Student: Our target's site has two characters. Part of it is greasy and aromatic, rich in methionine, phenylalanine and tryptophan; beside that lies a polar patch of histidines and acids. How does one small protein satisfy both? The target is a DinB family protein from Actinomycetes, and this may be one domain of it.
Target sequence: MSGIDSGRADILALLDDQRHNFLITVRGIEDEQARTRSTVSDLTLGGLVKHVTHTERDWVRKIVERDETAEFDMETAMATYTMTEDETLAGLLDDYRATAQETARVVASLDDLDLLVPLPTAPWAPERQWWTARRVLLHVLRETSHHSGHADIIRESLDGANTTMQMGADAGMEF
The binder is a 74-residue minibinder.
Starting binder sequence: SLIRALKGFKNEEELEKFLREQLPDSPTGDAAIAYFLERLRKAREEDGEALDKEEGERILRIMIRFIRENFLGF

Predicted starting complex, target first:
Amino acid sequence: MSGIDSGRADILALLDDQRHNFLITVRGIEDEQARTRSTVSDLTLGGLVKHVTHTERDWVRKIVERDETAEFDMETAMATYTMTEDETLAGLLDDYRATAQETARVVASLDDLDLLVPLPTAPWAPERQWWTARRVLLHVLRETSHHSGHADIIRESLDGANTTMQMGADAGMEF
Amino acid sequence: SLIRALKGFKNEEELEKFLREQLPDSPTGDAAIAYFLERLRKAREEDGEALDKEEGERILRIMIRFIRENFLGF
């Protein structure tokens, strides 16, 4: 098995596992619950679904487009953390799942995980950085995992639902 | 918006103190602080509503979290 086949398989497997756990955190809640701030943080479950989706899509798009002129846009980035009253959790989850399918397609199409991908510049990072596609995909995994942890606590604070117990039920454990 | 959030701070000293608590003590952190301070200077030259300070701080924490997620050194 070539190194790129193994590396790609590991990333996709971990990302799929993490997607499952992340989706557990929003299982069975209503739109208004998804907009609720249940902790001291401003983060909400709906906002996290939206943010994780946009993060994954935008980073994967960097691999595809490789735009050497891109600049970071703070105002656009801010909009991704808030589930608006016009959005539904079902709609955000559809977008998340479509984004996951596109990621899988892009990863399957890569010849080389060492492909260099240009990052947008910003006033605090005026020299364009270049990451490998591998680093970009690991970053997506990191962001999904990081926010899954936030979502676990937000969900438990909201209604007591516990991701670990729901994972056990999905695995066929009798409760 | 960023402009409305920044205008919730009384002056550059108050904003810088808040930013120093949120951003790393490093060249990249300093550059981000400089960015926000310059945006405040420009915002004060414009008419417009200010958020109260608590809401301005909330918005800035979100922006800083996003910076941490997208750039090395934060």
């Amino acid at each position: 098995m070539s190194g790129i086949d193994s590396g790609r398989a590991d990333i996709l497997a971990l990302l799929d596992d993490q997607r499952h756990n992340f989706l557990i955190t929003v299982r069975g809640i209503e739109d208004e619950q998804a907009r609720t701030r249940s902790t001291v943080s401003d983060l909400t479950l709906g906002g996290l679904v939206k943010h994780v989706t946009h993060t994954e899509r935008d980073w994967v798009r960097k691999i595809v487009e490789r735009d050497e002129t891109a600049e970071f846009d703070m105002e656009t980035a801010m909009a991704t953390y808030t589930m608006t009253e016009d959005e539904t959790l079902a709609g955000l989850l559809d977008d998340y799942r479509a984004t996951a399918q596109e990621t899988a397609r892009v990863v399957a199409s890569l010849d080389d995980l060492d492909l260099l991908v240009p990052l947008p510049t910003a006033p605090w990072a005026p020299e364009r950085q270049w990451w490998t596609a591998r680093r970009v995909l690991l970053h997506v995994l990191r962001e999904t995992s990081h926010h899954s942890g936030h979502a676990d606590i937000i969900r438990e604070s909201l209604d007591g639902a516990n991701t670990t117990m729901q994972m056990g039920a999905d695995a066929g454990m009798e409760f | 918006s960023l402009i409305r959030a920044l205008k919730g701070f009384k002056n550059e000293e108050e904003l810088e103190k808040f930013l120093r608590e949120q951003l790393p003590d490093s060249p990249t952190g300093d550059a981000a602080i400089a960015y926000f301070l310059e945006r405040l200077r420009k915002a004060r030259e414009e008419d417009g509503e200010a958020l109260d300070k608590e809401e301005g701080e909330r918005i800035l924490r979100i922006m800083i979290r996003f910076i941490r997620e997208n750039f090395l050194g934060f």

Tutor: Nothing here is measured in a lab: the structures are computed, and each effect is called from a structure prediction model's own rating of the interface. Each trial is compared with the incumbent, the best design so far. At the start, the binder's fourth helix does most of the work. Its I62, M63, F66 and I67 cover the target's greasy side, while E69 reaches the target's histidines.

Student: The first trial is R58→Q/M63→Y, both on helix four. What happens?

Tutor: The pair is a poorer predicted binder, so the start remains the incumbent. R58 makes a salt bridge with the target's D42; Q58 only grazes D42 and R37. Y63 keeps M63's neighbors, M74 and M78. Losing the charge pairing may hurt, since glutamine is neutral, but the two swaps aren't separated.

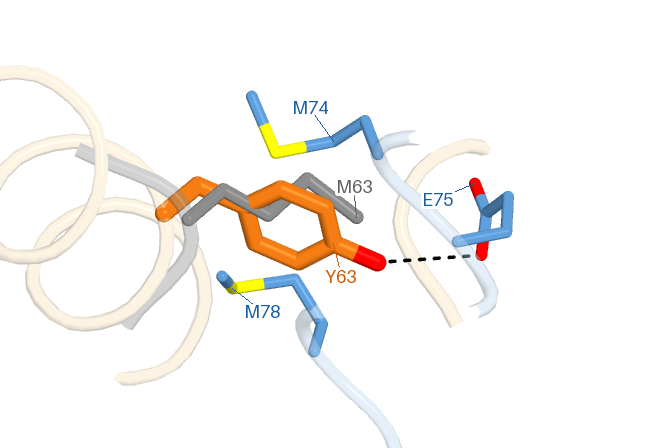
M63→Y near the target's M74, E75 and M78, with the old side chain gray, the new one orange and the target's residues blue. Only one of the repeated predictions is pictured each time, with dashes for its possible hydrogen bonds; the description keeps to bonds found in a majority of the models.

Student: Next is N70→Y, near the end of helix four.

Tutor: It comes out about level with the incumbent as a predicted binder, and isn't carried forward. N70 has only a light touch on the target's W59. Y70 lies against W59 and F72 and hydrogen-bonds to D58. Meanwhile, the binder's L72 and F74 let go of W131 and W124, so the gains may simply be offset.

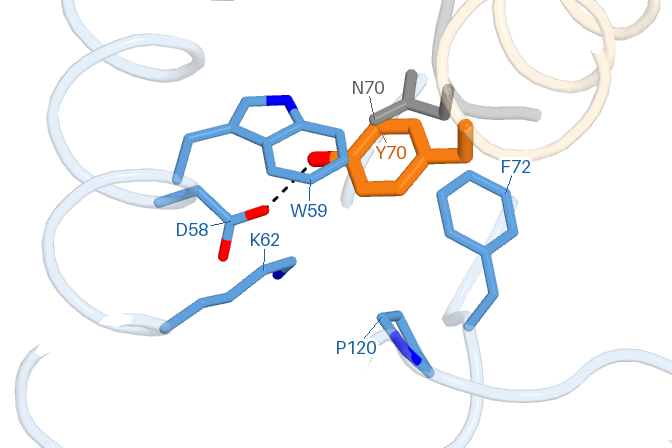
N70→Y with the target's D58, W59, K62, F72 and P120.

Student: Now M63→L, at the middle of helix four's greasy face.

Tutor: This is a better predicted binder and becomes the incumbent. M63 rests on the target's M74 and M78; L63 keeps both and adds F72. Leucine is fully hydrocarbon, which probably suits this greasy spot. Some neighboring contacts are traded too: Y35 gains M74, while R65 gives up L43.

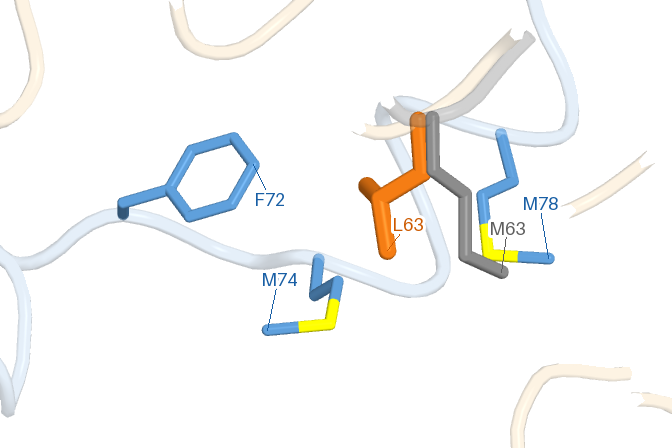
M63→L with the target's F72, M74 and M78.

Student: With L63 in place, the next trial is I59→A, one turn earlier on the helix.

Tutor: On this incumbent, alanine makes a poorer predicted binder, and I59 stays. I59 sits against the target's M78, which A59 hardly reaches. The likely reason is size: alanine is too short to offer much greasy surface. R61 does gain a salt bridge with D42, but that evidently isn't enough.

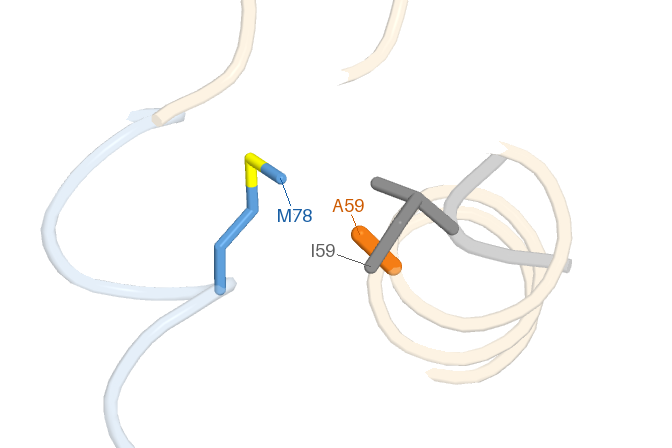
I59→A beside the target's M78.

Student: E69→M is next, replacing an acid on helix four with a greasy side chain.

Tutor: That gives a far poorer predicted binder, so E69 is kept. E69 hydrogen-bonds to the target's H51, Y81 and H147, despite lying close to the like-charged E143. M69 has none of those bonds and merely rests on E143 and H146. Methionine can't replace a charged, hydrogen-bonding group, which probably explains much of the drop. The whole binding pose also moves, so other contacts change as well.

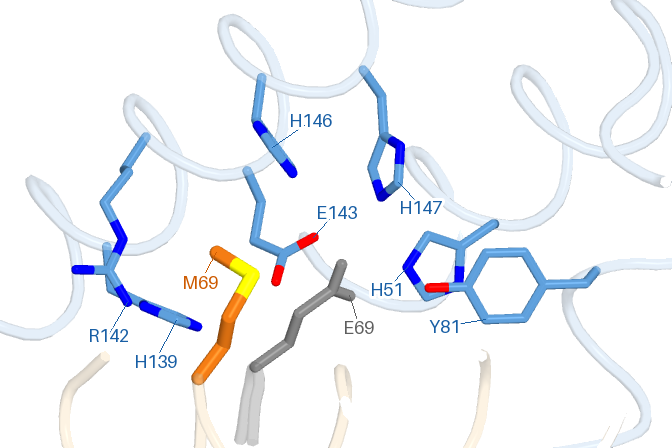
E69→M with the target's H51, Y81, H139, R142, E143, H146 and H147.

Student: Back at position 59, the trial is I59→V, a milder trim than alanine.

Tutor: Valine, too, is a poorer predicted binder than the incumbent, which is unchanged. Like A59, V59 has little more than a glancing contact with the target's M78. Losing even a little length seems to matter here.

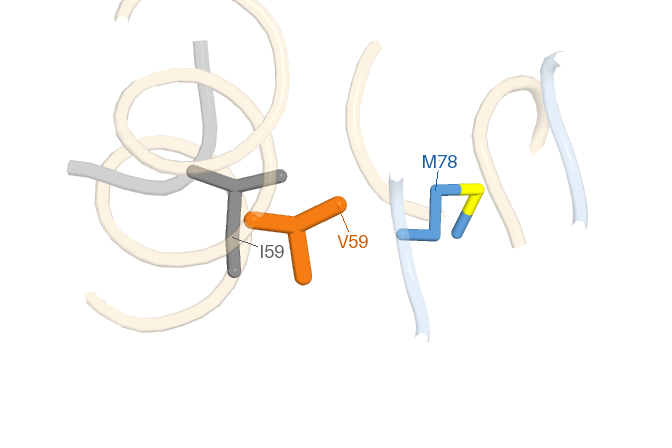
I59→V beside the target's M78.

Student: The next trial is I67→E/N70→H, both late on helix four.

Tutor: Together they make a poorer predicted binder, and neither is kept. I67 lies against the target's F72 and W124; E67 keeps W124, with a hydrogen bond, but loses F72. H70 retains N70's bond to W59 and adds one to H139. A charge placed on a greasy patch is a plausible cost, though the pair can't tell us which swap is responsible.

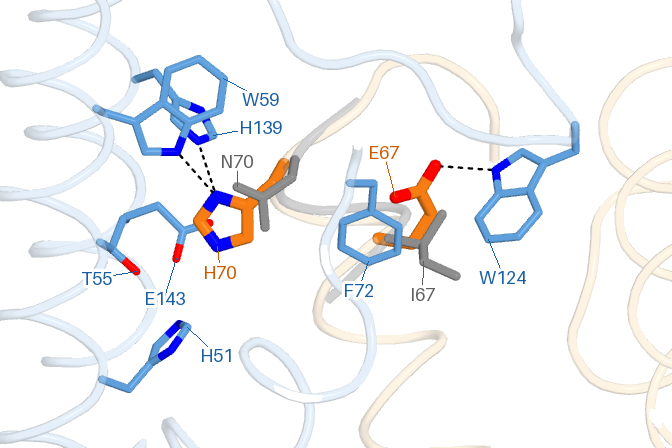
I67→E and N70→H with the target's H51, T55, W59, F72, W124, H139 and E143.

Student: L2→F moves us to helix one, at the binder's start.

Tutor: It's a poorer predicted binder, so L2 stays. L2's backbone hydrogen-bonds to the target's E75. F2 loses that bond and leans on M74 instead. The bulkier ring may disturb the backbone's position.

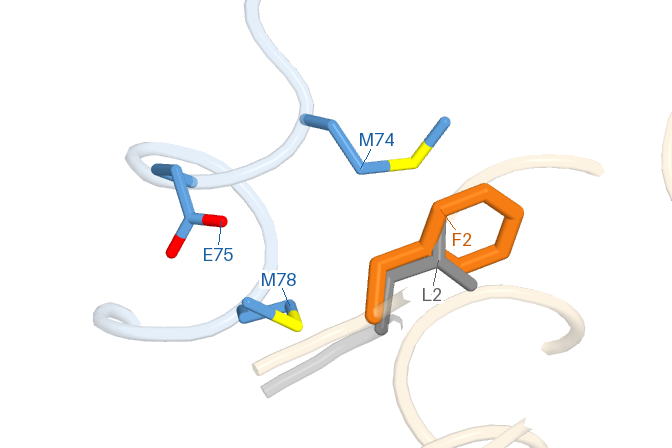
L2→F with the target's M74, E75 and M78.

Student: Then Y35→F/R65→Q, on helices three and four.

Tutor: This pair is also a poorer predicted binder, and the incumbent holds. F35 keeps all of Y35's neighbors: M74, P123 and W124. R65 and Q65 both touch the target only lightly. Elsewhere, L2's backbone bond to E75 disappears and N70 no longer rests on W59. These contacts don't show which swap is to blame.

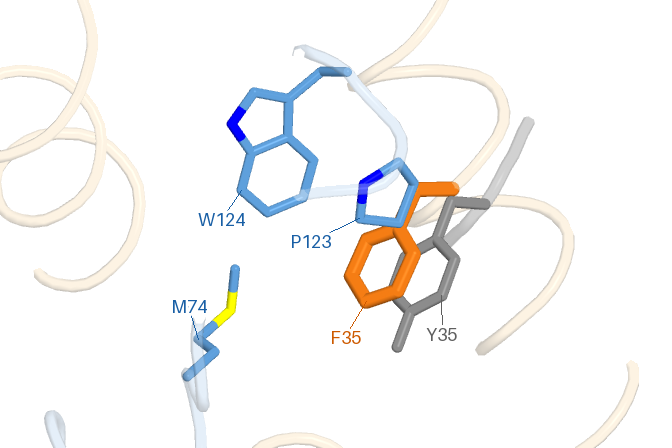
Y35→F with the target's M74, P123 and W124.

Student: Now I62→F, on helix four.

Tutor: Phenylalanine here is a better predicted binder and the new incumbent. I62 rests on the target's Y81; F62 covers both Y81 and D42. Its larger aromatic surface is a likely reason. Nearby, D42's salt bridge passes from R58 to R61.

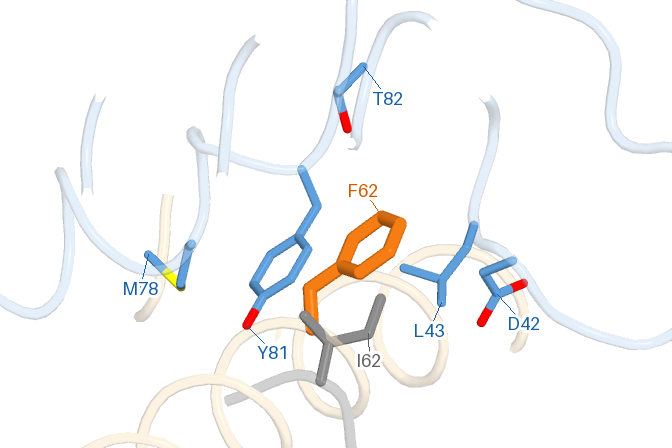
I62→F with the target's D42, L43, M78, Y81 and T82.

Student: With F62 and L63 both in place, what about F36→Y on helix three?

Tutor: The swap is a poorer predicted binder, so F36 remains. That's puzzling, because Y36 lies against the target's M74 and W124, where F36 only brushes M74. T28 loses W124 and N70 loses its hydrogen bond to H139, but the contacts don't clearly explain the result.

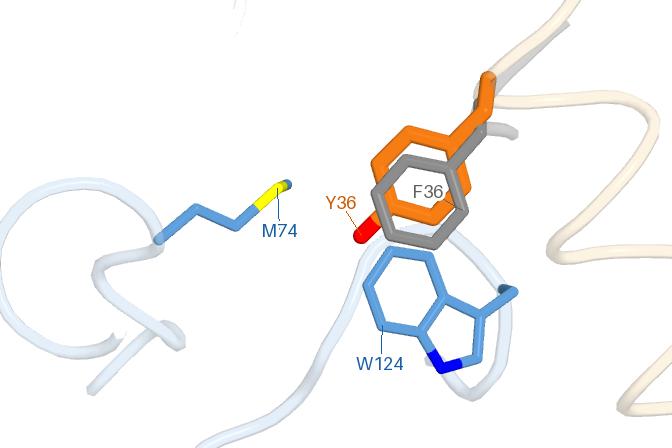
F36→Y with the target's M74 and W124.

Student: E69→S returns to the acid, this time with a small polar replacement.

Tutor: Serine is a poorer predicted binder, and E69 is retained. S69 hydrogen-bonds to the target's E143 but gives up H51, Y81 and H147. Being polar isn't enough, it seems: serine is shorter than glutamate and carries no charge.

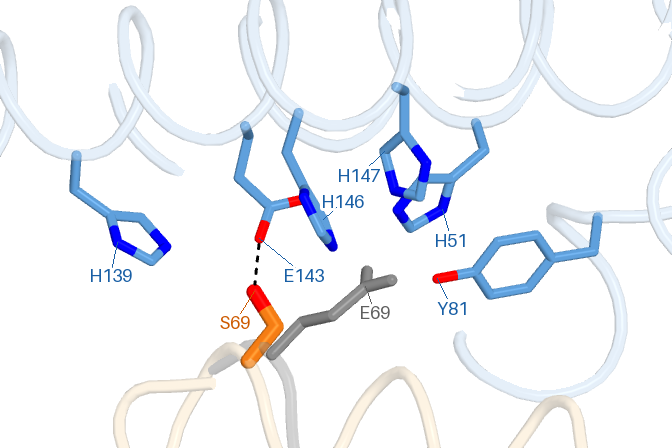
E69→S with the target's H51, Y81, H139, E143, H146 and H147.

Student: A31→I puts a larger greasy residue on helix three.

Tutor: It is a far poorer predicted binder, and A31 stays. Both alanine and isoleucine rest on the target's W124, and the one listed loss is N70's hydrogen bond to H139. Those contacts don't account for so large a fall. Isoleucine's extra bulk may be hard to fit, but that's only a guess.

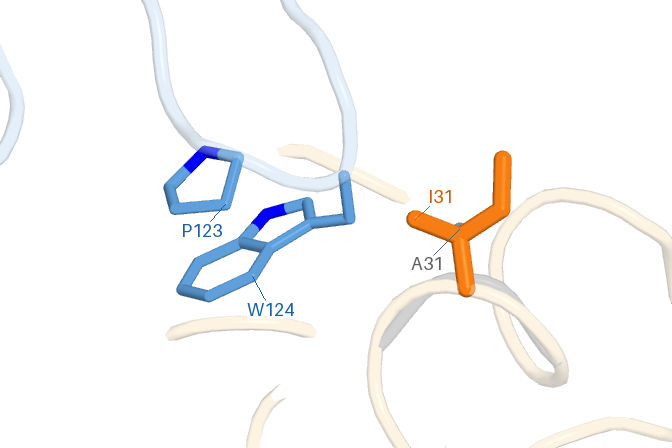
A31→I with the target's P123 and W124.

Student: S1→Y changes the very first residue, in a loop.

Tutor: That too is a poorer predicted binder, and S1 is kept. Y1 gains a backbone hydrogen bond to the target's E75 and lies against M78, while S1 has only slight contact with them. As with F36→Y, T28 loses W124 and N70 loses its bond to H139. Why the local gains don't pay off isn't clear.

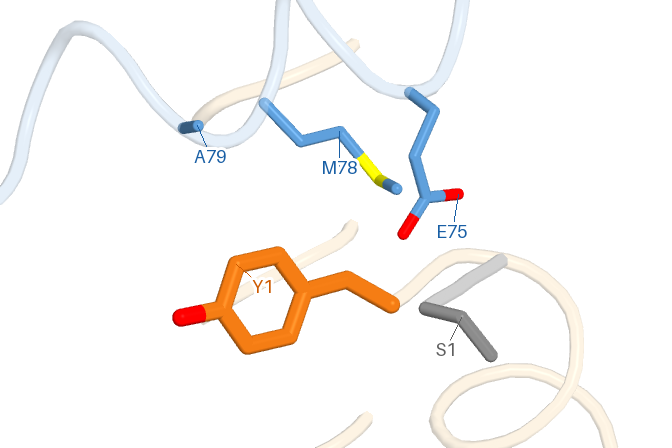
S1→Y with the target's E75, M78 and A79.

Student: Now a pair on helix four: I59→A/F66→Y.

Tutor: Together they are a better predicted binder, and both swaps enter the incumbent. F66 already nestles among the target's H51, F72, A77 and Y81. Y66 keeps all of these and adds H54, including a hydrogen bond. A59, as before, largely gives up M78. Tyrosine's added polar group may well help beside a histidine, but F66→Y is never tested alone, so the credit belongs to the pair.

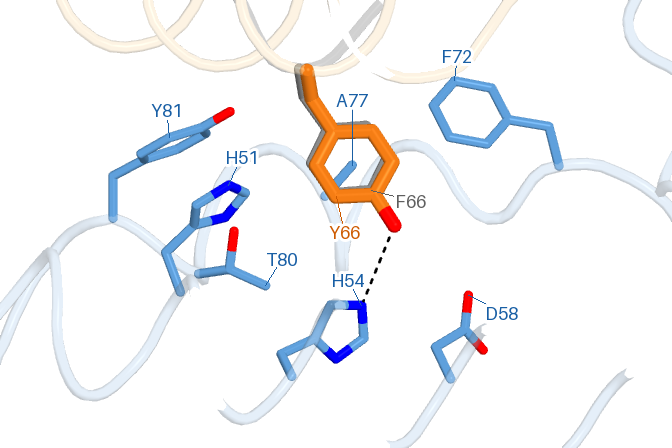
F66→Y with the target's H51, H54, D58, F72, A77, T80 and Y81.

Student: So A59, F62, L63 and Y66 are now in place. The next trial is L63→F.

Tutor: Phenylalanine at 63 is a poorer predicted binder, so L63 stays. F63 keeps the target's M74 and M78 and gains A77, but loses F72. L2's backbone bond to E75 and N70's bonds to W59 and H139 also go. The larger ring may fit less well than leucine.

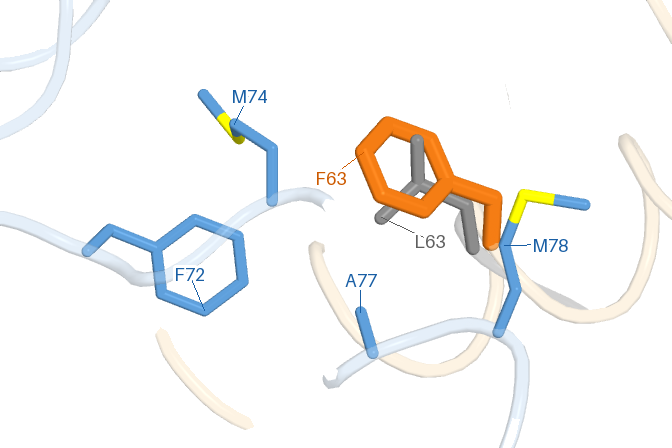
L63→F with the target's F72, M74, A77 and M78.

Student: F62→V trims the phenylalanine next door.

Tutor: It gives a poorer predicted binder, and F62 holds its place. V62 stays on the target's Y81 and picks up M78, but leaves D42. R61's salt bridge with D42 and Y66's hydrogen bond to H54 vanish too. Valine's smaller surface is a reasonable suspect.

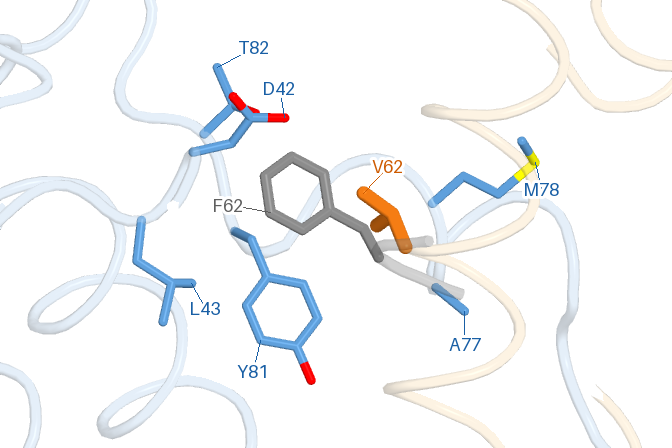
F62→V with the target's D42, L43, A77, M78, Y81 and T82.

Student: Finally, A32→V/F62→G, on helices three and four.

Tutor: The pair is a poorer predicted binder, leaving the incumbent as it was. V32 rests on the target's W124 just as A32 does. G62 has no side chain to cover D42 and only skims Y81, which probably costs something, though A32→V could contribute.

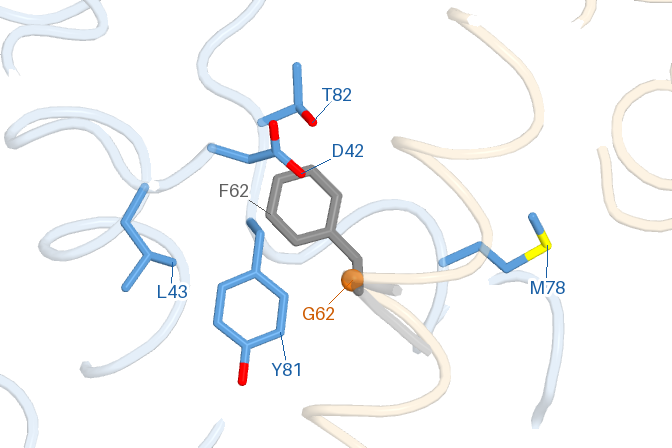
F62→G with the target's D42, L43, M78, Y81 and T82.

Student: Which design is the overall best, then?

Tutor: The one carrying I59→A, I62→F, M63→L and F66→Y. It is a far better predicted binder than the start, and its modelled interface is confident. Whether it really binds is unknown.
Final binder sequence: SLIRALKGFKNEEELEKFLREQLPDSPTGDAAIAYFLERLRKAREEDGEALDKEEGERALRFLIRYIRENFLGF

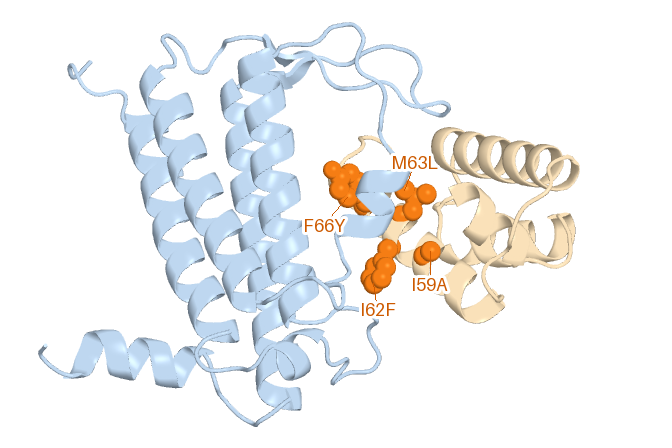
The whole final complex, with the target pale blue, the binder pale orange and the side chains that differ from the start shown as orange spheres.

Student: What does this target want from a binder?

Tutor: The predictions favor a fourth helix that is greasy where the target is greasy and polar where it meets histidines. At 62, they favor a large aromatic: phenylalanine beats isoleucine and valine, and glycine fares poorly in a pair. At 63, leucine does better than methionine or phenylalanine; tyrosine also loses, though alongside R58→Q.

Position 69 calls for glutamate, whose side chain bonds to H51, Y81 and H147. Both methionine and serine lose ground there, methionine far more. At 66, tyrosine looks promising for reaching H54, but its evidence comes from a pair. Position 59 is less settled: alanine and valine each lose to isoleucine on an earlier incumbent, yet alanine sits in the final design.

On helix three, keep A31 small beside W124, and keep F36. At the binder's start, S1 and L2 are best left alone. Be wary of a charge at 67, and of losing Y35's hydroxyl or R58's charge, remembering that each was tested only in a pair. Last, a new contact is no guarantee: S1→Y and F36→Y both gain some, and both are poorer predicted binders.